Biochemist: The target is a putative integron gene cassette protein from Bacteria, and the binder is a nanobody. Both are numbered sequentially along the chains shown.
Target sequence: MPKIVVTPVFPILESVISRFYGQGALSPTRKHDDIWLEIEQSYELPDLRKILLELQALQSLDDNDLLNLWSKNSAYDFQAPIDARNFFKFFTRWIHSAVHVA
Starting nanobody: QVQLQESGGGLVQAGGSLRLSCTASGRASHLLFMGWFRQAPGKEREFVATVFLRFGDEDYADSVKGRFTISRDNAKNTVYLQMNSLKPEDTAVYYCAATDEFVTLRAGTFDYWGQGTQVTVSS

Structure prediction before any mutation:
Amino acid sequence: MPKIVVTPVFPILESVISRFYGQGALSPTRKHDDIWLEIEQSYELPDLRKILLELQALQSLDDNDLLNLWSKNSAYDFQAPIDARNFFKFFTRWIHSAVHVA
Amino acid sequence: QVQLQESGGGLVQAGGSLRLSCTASGRASHLLFMGWFRQAPGKEREFVATVFLRFGDEDYADSVKGRFTISRDNAKNTVYLQMNSLKPEDTAVYYCAATDEFVTLRAGTFDYWGQGTQVTVSS
């Protein structure tokens, strides 16, 4: 029988996206930096480290897979796959700073 | 609403230097990126440089790497473009741009724009 291939999943990150990027998360007065600060403040350091590990592992996905992960878990979409790449690049930079206290 | 005001343009000889400034006012606290685009006559507006305002990460167009430096003064809500080793092909209107979105560094992804400042590099 052929071996079942299990694609990598990002359960912690998917939960974070679903929790913070639901309907109404963004508005004229609430932007990505507000959401990212709220994420940072909603988790203790051990959990922020787990989020960071998944964000770092996410870098191996191609741009379309990043877009699919985002679209599956949020109420929002990006115009192009490169926009998802940029989102995760800078979100990773934010979480990295929160974990390492610059 | 965010307002952007550029300054520092002018006429300079090839090989010379100029420093552009851009100050953000209004509801600027949510801006994620500020940067510079330029437009020469008959050409599309092109990316020059940007800075991630929270952490200072910089990005540059290949045509200006090594010659231009973007920097930020957080206390003044101001970004600067130091332009060295200027060439006649750098002649353009330079626009300050800002966004509160995390998207690619295309002109169409920036929400706020200054009125532009002319830079003219004579040969």
């Amino acid at each position: 029988m052929p071996k079942i291939v299990v694609t990598p999943v990002f359960p912690i990150l998917e939960s974070v996206i679903s929790r913070f990027y639901g309907q109404g998360a963004l508005s004229p007065t609430r932007k990505h930096d507000d959401i990212w600060l709220e994420i940072e403040q909603s988790y203790e350091l051990p959990d922020l480290r787990k989020i960071l590990l998944e964000l770092q592992a996410l870098q191996s996905l191609d741009d379309n897979d990043l877009l699919n992960l985002w679209s599956k878990n949020s109420a929002y979409d990006f115009q192009a796959p490169i926009d998802a790449r940029n989102f995760f690049k800078f979100f990773t930079r934010w979480i990295h700073s929160a974990v390492h206290v610059a | 609403q965010v307002q952007l005001q550029e300054s520092g343009g002018g006429l300079v000889q090839a090989g010379g230097s100029l420093r552009l400034s851009c100050t953000a006012s209004g509801r600027a606290s949510h801006l994620l990126f500020m940067g510079w685009f330029r437009q020469a006559p008959g050409k599309e507006r092109e990316f020059v440089a940007t800075v991630f305002l929270r952490f200072g990460d910089e990005d540059y167009a290949d045509s200006v790497k090594g010659r231009f430096t973007i920097s930020r003064d957080n206390a003044k809500n101001t970004v600067y473009l130091q332009m060295n080793s200027l060439k006649p092909e750098d002649t353009a209107v330079y626009y300050c741009a800002a966004t509160d979105e995390f998207v690619t560094l295309r002109a169409g992804t920036f929400d706020y724009w200054g009125q532009g400042t002319q830079v003219t590099v004579s040969s």
Every binding call we discuss is inferred from predicted structures, and nothing has been measured. The starting design is our first reference. Round one is D57Y, in CDR2. In terms of binding, is it an improvement or a regression?

Structural biologist: A regression, and a large one by prediction. In the reference, the binder's D57 forms a salt bridge with target R93. Tyrosine has no negative charge to offer that arginine, which probably matters here. The model settles on no reliable placement for the variant, so its new contacts can't be read. The reference stays as it was.

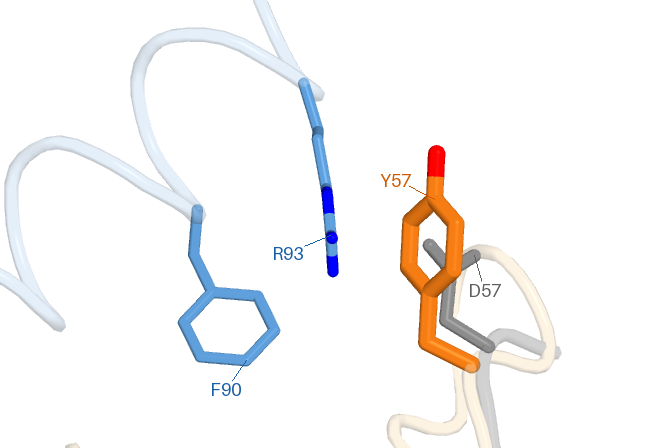
Close-up of D57Y, with the old side chain in gray, the new one in orange and target residues F90 and R93 in blue. Throughout, dashed lines are the polar contacts of just the one model drawn; the text goes by what most predictions agree on, which may be fewer bonds.

Biochemist: Next, four mutations together: F52W in CDR2, and E101D, L105F and G108E in CDR3. How would you characterise their effect on binding?

Structural biologist: Favourable: binding is predicted to improve. F52 rests against target F90 and R93, while W52 also reaches W36 and W94. F105 now lies against F90, where L105 only came near N86. D101, like E101 before it, is merely close to H32, and position 108 has no steady contact either way. Elsewhere, D59 gains a salt bridge with target K89, while H30 loses its contacts with K31 and D33. The larger aromatic surface at 52 and 105 may help, but the round can't divide the credit. All four mutations carry forward.

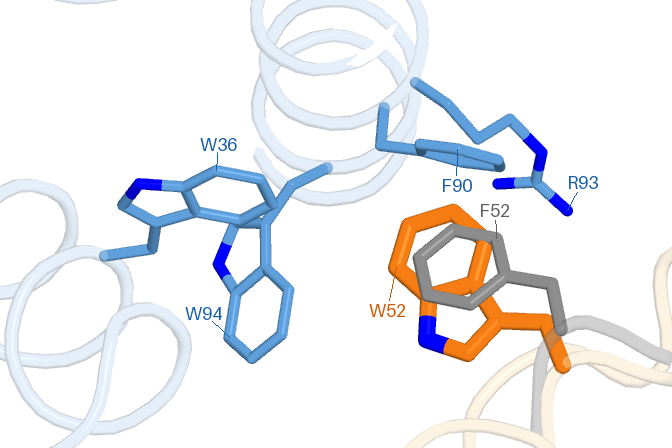
Close-up of F52W, with target residues W36, F90, R93 and W94.

Biochemist: Now W52Y alone on that new reference. What happens to predicted affinity?

Structural biologist: Predicted affinity falls. W52 touches W36, F90, R93 and W94 on the target, but Y52 keeps only F90. Tyrosine is still aromatic, yet smaller, so it likely covers less of this greasy patch. F105 also loses F90, and a new hydrogen bond from the backbone of V103 to N86 doesn't make up the difference. W52 stays.

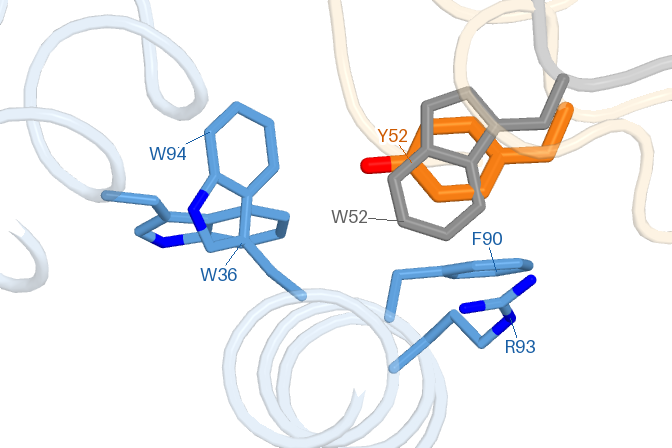
Close-up of W52Y, with target residues W36, F90, R93 and W94.

Biochemist: Over to CDR3, with V103T. Does this variant bind the target more tightly than the reference?

Structural biologist: No, about as tightly, by prediction. V103 sits against target D83, whereas T103 makes only marginal contact with N86 and F90. W52 also loses its contact with W36. Valine and threonine are close in size, which may be why the swap is tolerated. The reference keeps V103.

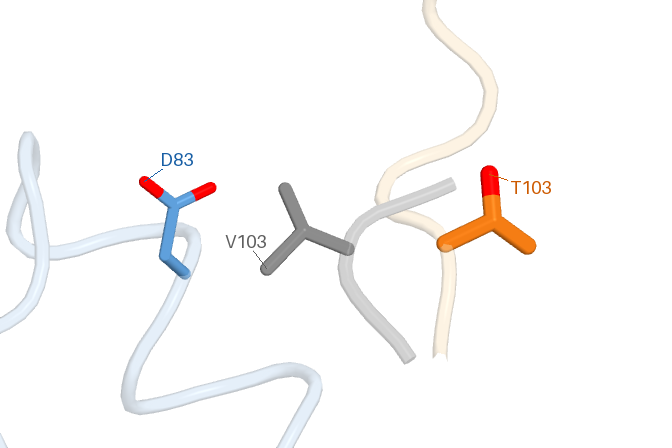
Close-up of V103T, with target residue D83.

Biochemist: Another set of four: W52V, R54L and F55N in CDR2, with T104Y in CDR3. How would they change the interaction?

Structural biologist: They would weaken it badly, according to the predictions. In the reference, W52 covers W36, F90, R93 and W94, R54 lies along W94, and F55 touches R93, W94 and S97. T104 is only near N86. Valine and asparagine remove two large aromatic side chains at once, a plausible reason for the drop. No dependable pose emerges, so the blame can't be split among the four. None is kept.

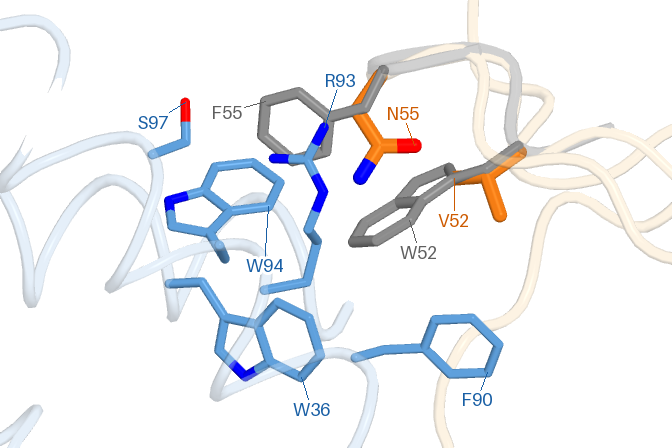
Close-up of W52V and F55N, with the variant laid onto the earlier design's pose and target residues W36, F90, R93, W94 and S97.

Biochemist: Next is L32E, a single mutation in CDR1, facing target D33. Improvement or regression?

Structural biologist: An improvement, by prediction, and the contacts don't explain it. L32 rests on D33; E32 puts a second negative charge near that aspartate, which would normally be unfavourable. The one recorded gain is F105 reaching N86. Since the mutation is alone, the benefit does belong to it, even if the reason is unclear. E32 joins the reference.

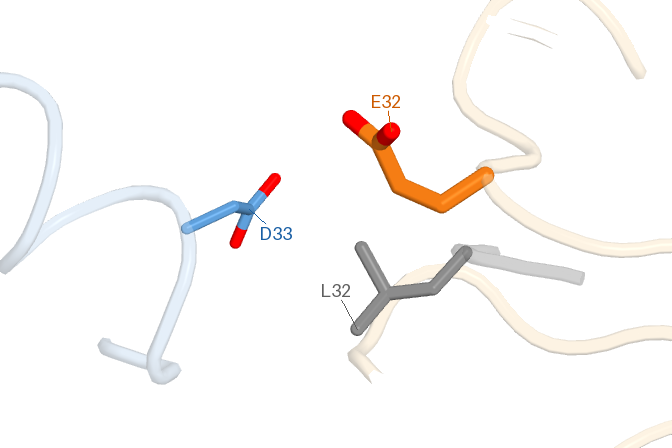
Close-up of L32E, with target residue D33.

Biochemist: Then A28T and H30R in CDR1, plus F102I in CDR3. What is their effect on binding?

Structural biologist: Favourable again in the predictions. Neither A28 nor T28 has a steady target contact. H30 had none in this reference, but R30 forms a salt bridge with target D34, as opposite charges can. I102 holds the same three neighbours as F102: H32, W36 and F90. E32 also now lies against D33. The new charge pair may contribute, but the three mutations weren't separated. All three are carried forward.

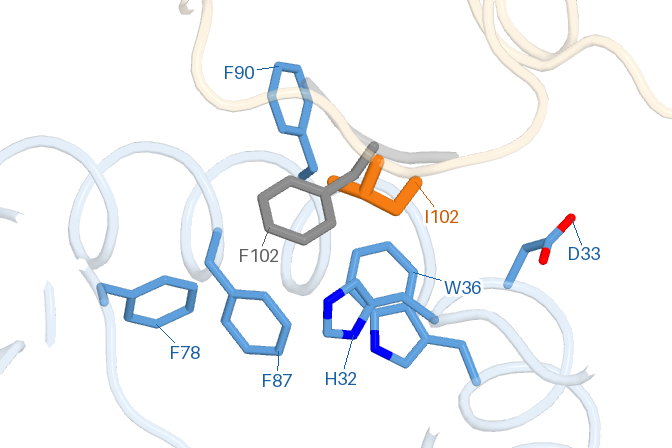
Close-up of F102I, with target residues H32, D33, W36, F78, F87 and F90.

Biochemist: Now F33Y in CDR1, D59F in CDR2, and V103W with T104H in CDR3. What does that do to predicted affinity?

Structural biologist: Predicted affinity falls sharply. In the reference, F33 and V103 both touch target F90, D59 pairs with K89, and T104 sits against D83. Phenylalanine at 59 can't keep that salt bridge, which is one likely cost. The variant has no trustworthy pose, so the other three can't be judged individually. The reference is unchanged.

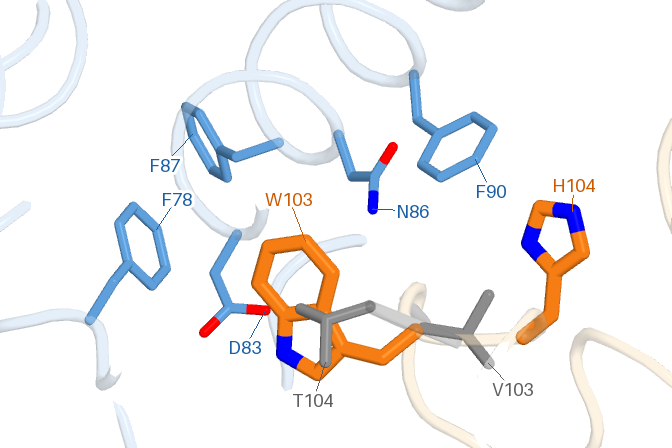
Close-up of V103W and T104H, with target residues F78, D83, N86, F87 and F90.

Biochemist: Back to position 103 with V103I alone. Does it bind more tightly than the reference?

Structural biologist: Yes, more tightly, by prediction. Valine and isoleucine both lie against target F90. Isoleucine is slightly larger and just as greasy, so it may fill that spot better. R106 also gains a hydrogen bond to Q79. I103 becomes part of the reference.

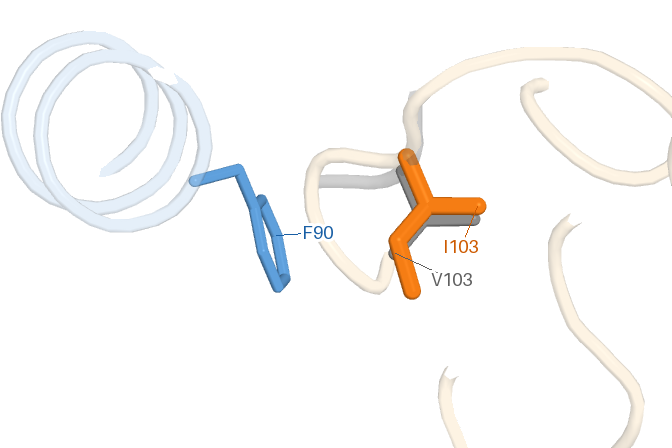
Close-up of V103I, with target residue F90.

Biochemist: Three more: F55I in CDR2, with I102Y and D111F in CDR3. How would they change the interaction?

Structural biologist: They would weaken it greatly, the predictions say. F55 contacts R93, W94 and S97, I102 contacts H32, W36 and F90, and D111 is only loosely near K31. Isoleucine gives up the aromatic ring at 55, which may hurt beside W94. With no settled pose and three changes at once, that remains a guess. All three are dropped.

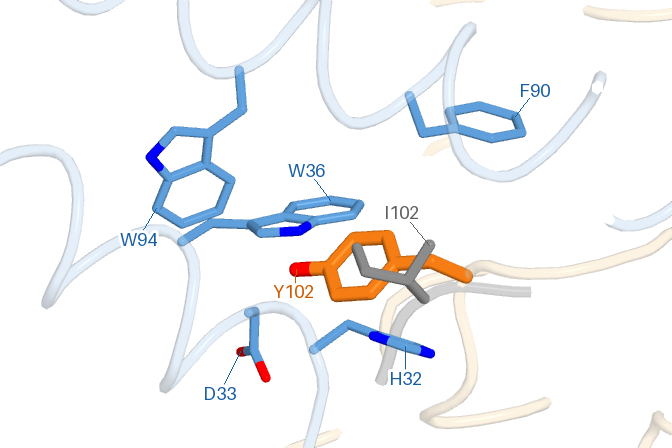
Close-up of I102Y, with target residues H32, D33, W36, F90 and W94.

Biochemist: Next, E32F in CDR1 with F105L and D111S in CDR3. Improvement or regression?

Structural biologist: A large predicted regression. F32 still touches D33, but L105 keeps only F90, where F105 also reached N86. S111 loses even the slight proximity D111 had to K31. Around them, D101 leaves K31, R106 loses its hydrogen bond to Q79, and I103 shifts from F90 to F78. Leucine's smaller, non-aromatic side chain may be part of it, but no single mutation can be blamed. The reference stands.

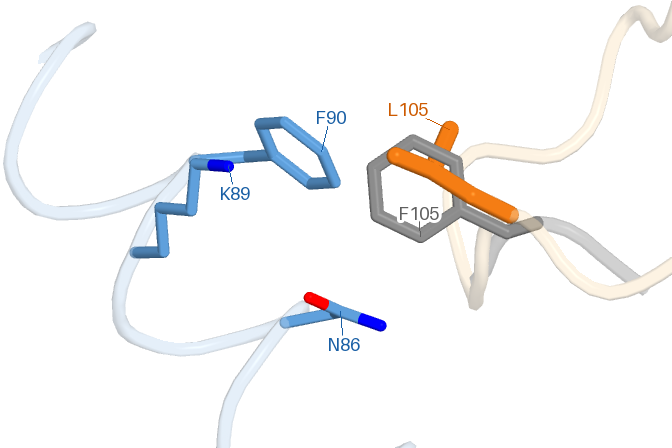
Close-up of F105L, with target residues N86, K89 and F90.

Biochemist: R106G, then, by itself in CDR3. What is its effect?

Structural biologist: Strongly unfavourable in the predictions. R106 has a salt bridge with target D83, a hydrogen bond to Q79, and contact with both residues. Glycine, with no side chain, has no steady contact at all. I102 picks up D33 and W94, and I103 picks up F87, but D101, T104 and F105 lose K31, D83 and F90 respectively. Losing the charged side chain is the likely cause. R106 stays.

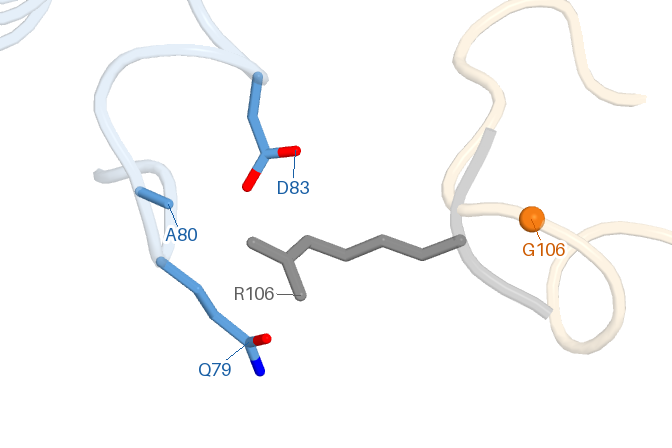
Close-up of R106G, with target residues Q79, A80 and D83.

Biochemist: Position 57 again, this time D57R. What happens to predicted affinity?

Structural biologist: It drops a long way. D57 pairs with target R93, and arginine brings a like charge to that spot, a probable source of repulsion. The binder is predicted to sit differently, with R57 bridging to E40 and resting on W94 and S97. Those new contacts don't rescue it. D57 is retained.

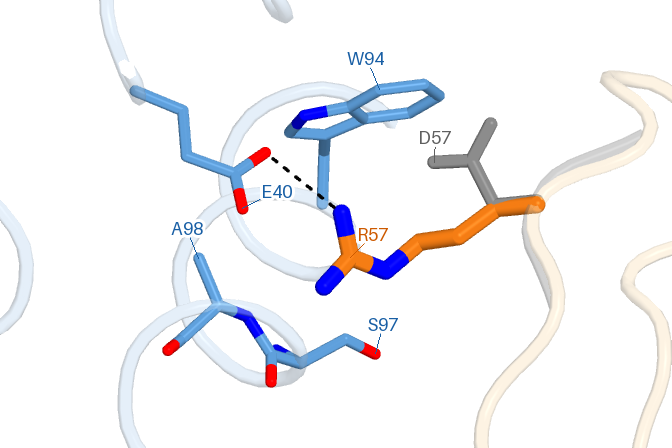
Close-up of D57R, with the old binder laid onto the new pose and target residues E40, W94, S97 and A98.

Biochemist: And R106K? Does it bind more tightly than the reference?

Structural biologist: No, less tightly, by prediction, though the loss is smaller than with glycine. K106 keeps the salt bridge with D83 but gives up the hydrogen bond to Q79 and the packing against both residues. Positive charge alone seems not to be enough. The reference keeps arginine.

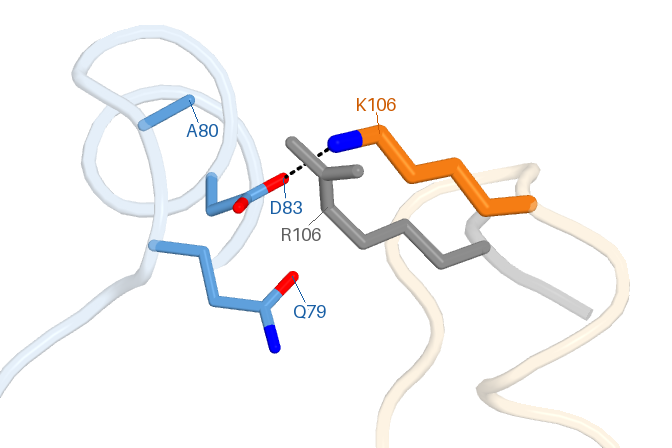
Close-up of R106K, with target residues Q79, A80 and D83.

Biochemist: Next, E32Y and F33L in CDR1 with W52V in CDR2. How would they change the interaction?

Structural biologist: They would weaken it heavily, as modelled. E32 sits by D33, F33 on F90, and W52 across W36, F90, R93 and W94. Two aromatic side chains shrink to aliphatic ones, a likely loss of contact around F90. The variant's pose is unreliable, so the three effects can't be told apart. Nothing carries over.

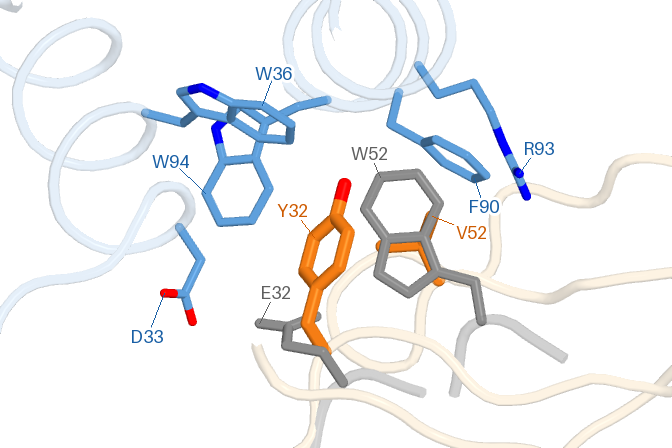
Close-up of W52V and E32Y, with target residues D33, W36, F90, R93 and W94.

Biochemist: Now E32T in CDR1, with I102P, T104G and E108S in CDR3. Improvement or regression?

Structural biologist: A large regression, in the predictions. T32 is only marginally near D33, P102 near F90, and G104 near D83 and N86, where the reference has firmer contacts. S108 loses E108's hydrogen bond to Q79. I103 gains H32, F78 and D83 but leaves F90, while D101 loses K31 and F105 loses N86. Smaller side chains at several positions probably cost contact, though the shares are unknown. The reference remains.

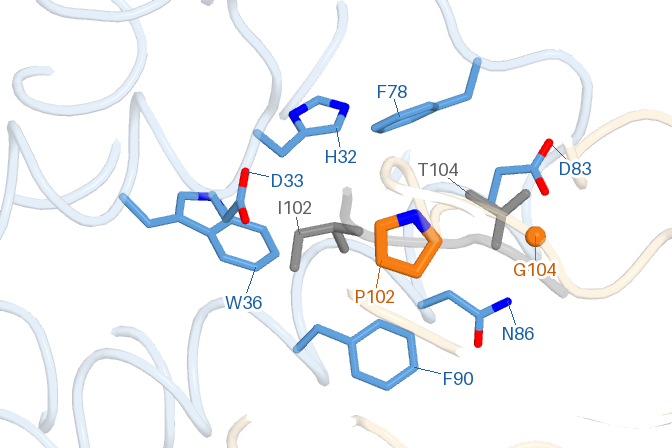
Close-up of I102P and T104G, with target residues H32, D33, W36, F78, D83, N86 and F90.

Biochemist: F55L and D59E in CDR2, with I102V and T104F in CDR3. What is the effect on binding?

Structural biologist: Unfavourable, by a wide predicted margin. L55 loses W94, keeps R93 and S97, and adds a backbone hydrogen bond to R93. E59 keeps the salt bridge with K89 and adds F90. V102 loses F90, and F104 adds F78 to D83. I103 trades F90 for H32 and F87. Less greasy bulk at 55 and 102 may matter, but many contacts survive, so they don't fully account for so large a drop. The reference is unchanged.

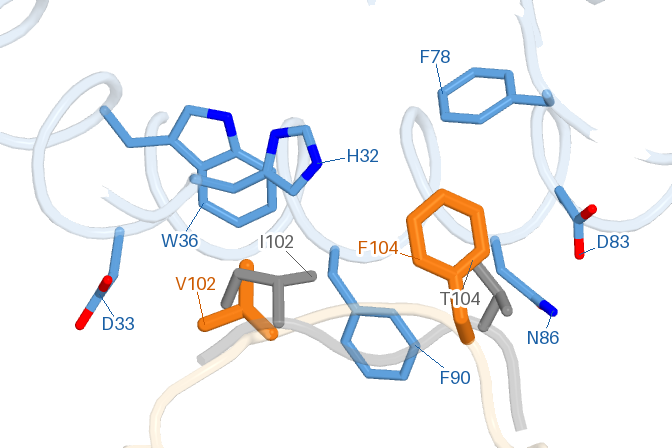
Close-up of I102V and T104F, with target residues H32, D33, W36, F78, D83, N86 and F90.

Biochemist: So which design is the overall best, and what does it look like?

Structural biologist: It's the reference set by V103I, predicted to bind far better than the start. It carries A28T, H30R, L32E, F52W, E101D, F102I, V103I, L105F and G108E.
Final nanobody: QVQLQESGGGLVQAGGSLRLSCTASGRTSRLEFMGWFRQAPGKEREFVATVWLRFGDEDYADSVKGRFTISRDNAKNTVYLQMNSLKPEDTAVYYCAATDDIITFRAETFDYWGQGTQVTVSS

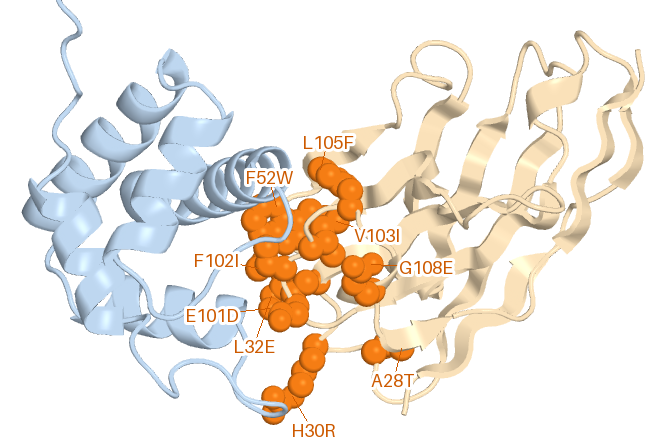
The whole final complex, with the target in pale blue, the binder in pale orange and the side chains that differ from the start as orange spheres.

Biochemist: What does this target want from a binder, then?

Structural biologist: The predictions favor greasy bulk around target W36, F90 and W94, framed by well-placed charges. At 52 they favor tryptophan: tyrosine alone is worse, and valine appears only in sets that fail. Phenylalanine looks best kept at 33 and 55, and preferred at 105, though those positions were only changed alongside others. At 102, isoleucine is favored, with the same caution. At 103, isoleucine beats valine, and threonine merely matches valine.

Biochemist: And the charges?

Structural biologist: Keep D57 opposite R93, since both single replacements are predicted to be much worse. Keep R106 for D83 and Q79: lysine does only part of its job, and glycine none. D59 opposite K89 is worth keeping, but its evidence comes from mixed sets. E32 helps on its own for reasons the contacts don't show, so it's no general rule for placing acids beside D33. R30's salt bridge with D34 isn't among the final design's contacts, so I'd lean on it lightly. What the predictions advise against is reversing or removing the charges at 57 and 106, or trimming the tryptophan at 52.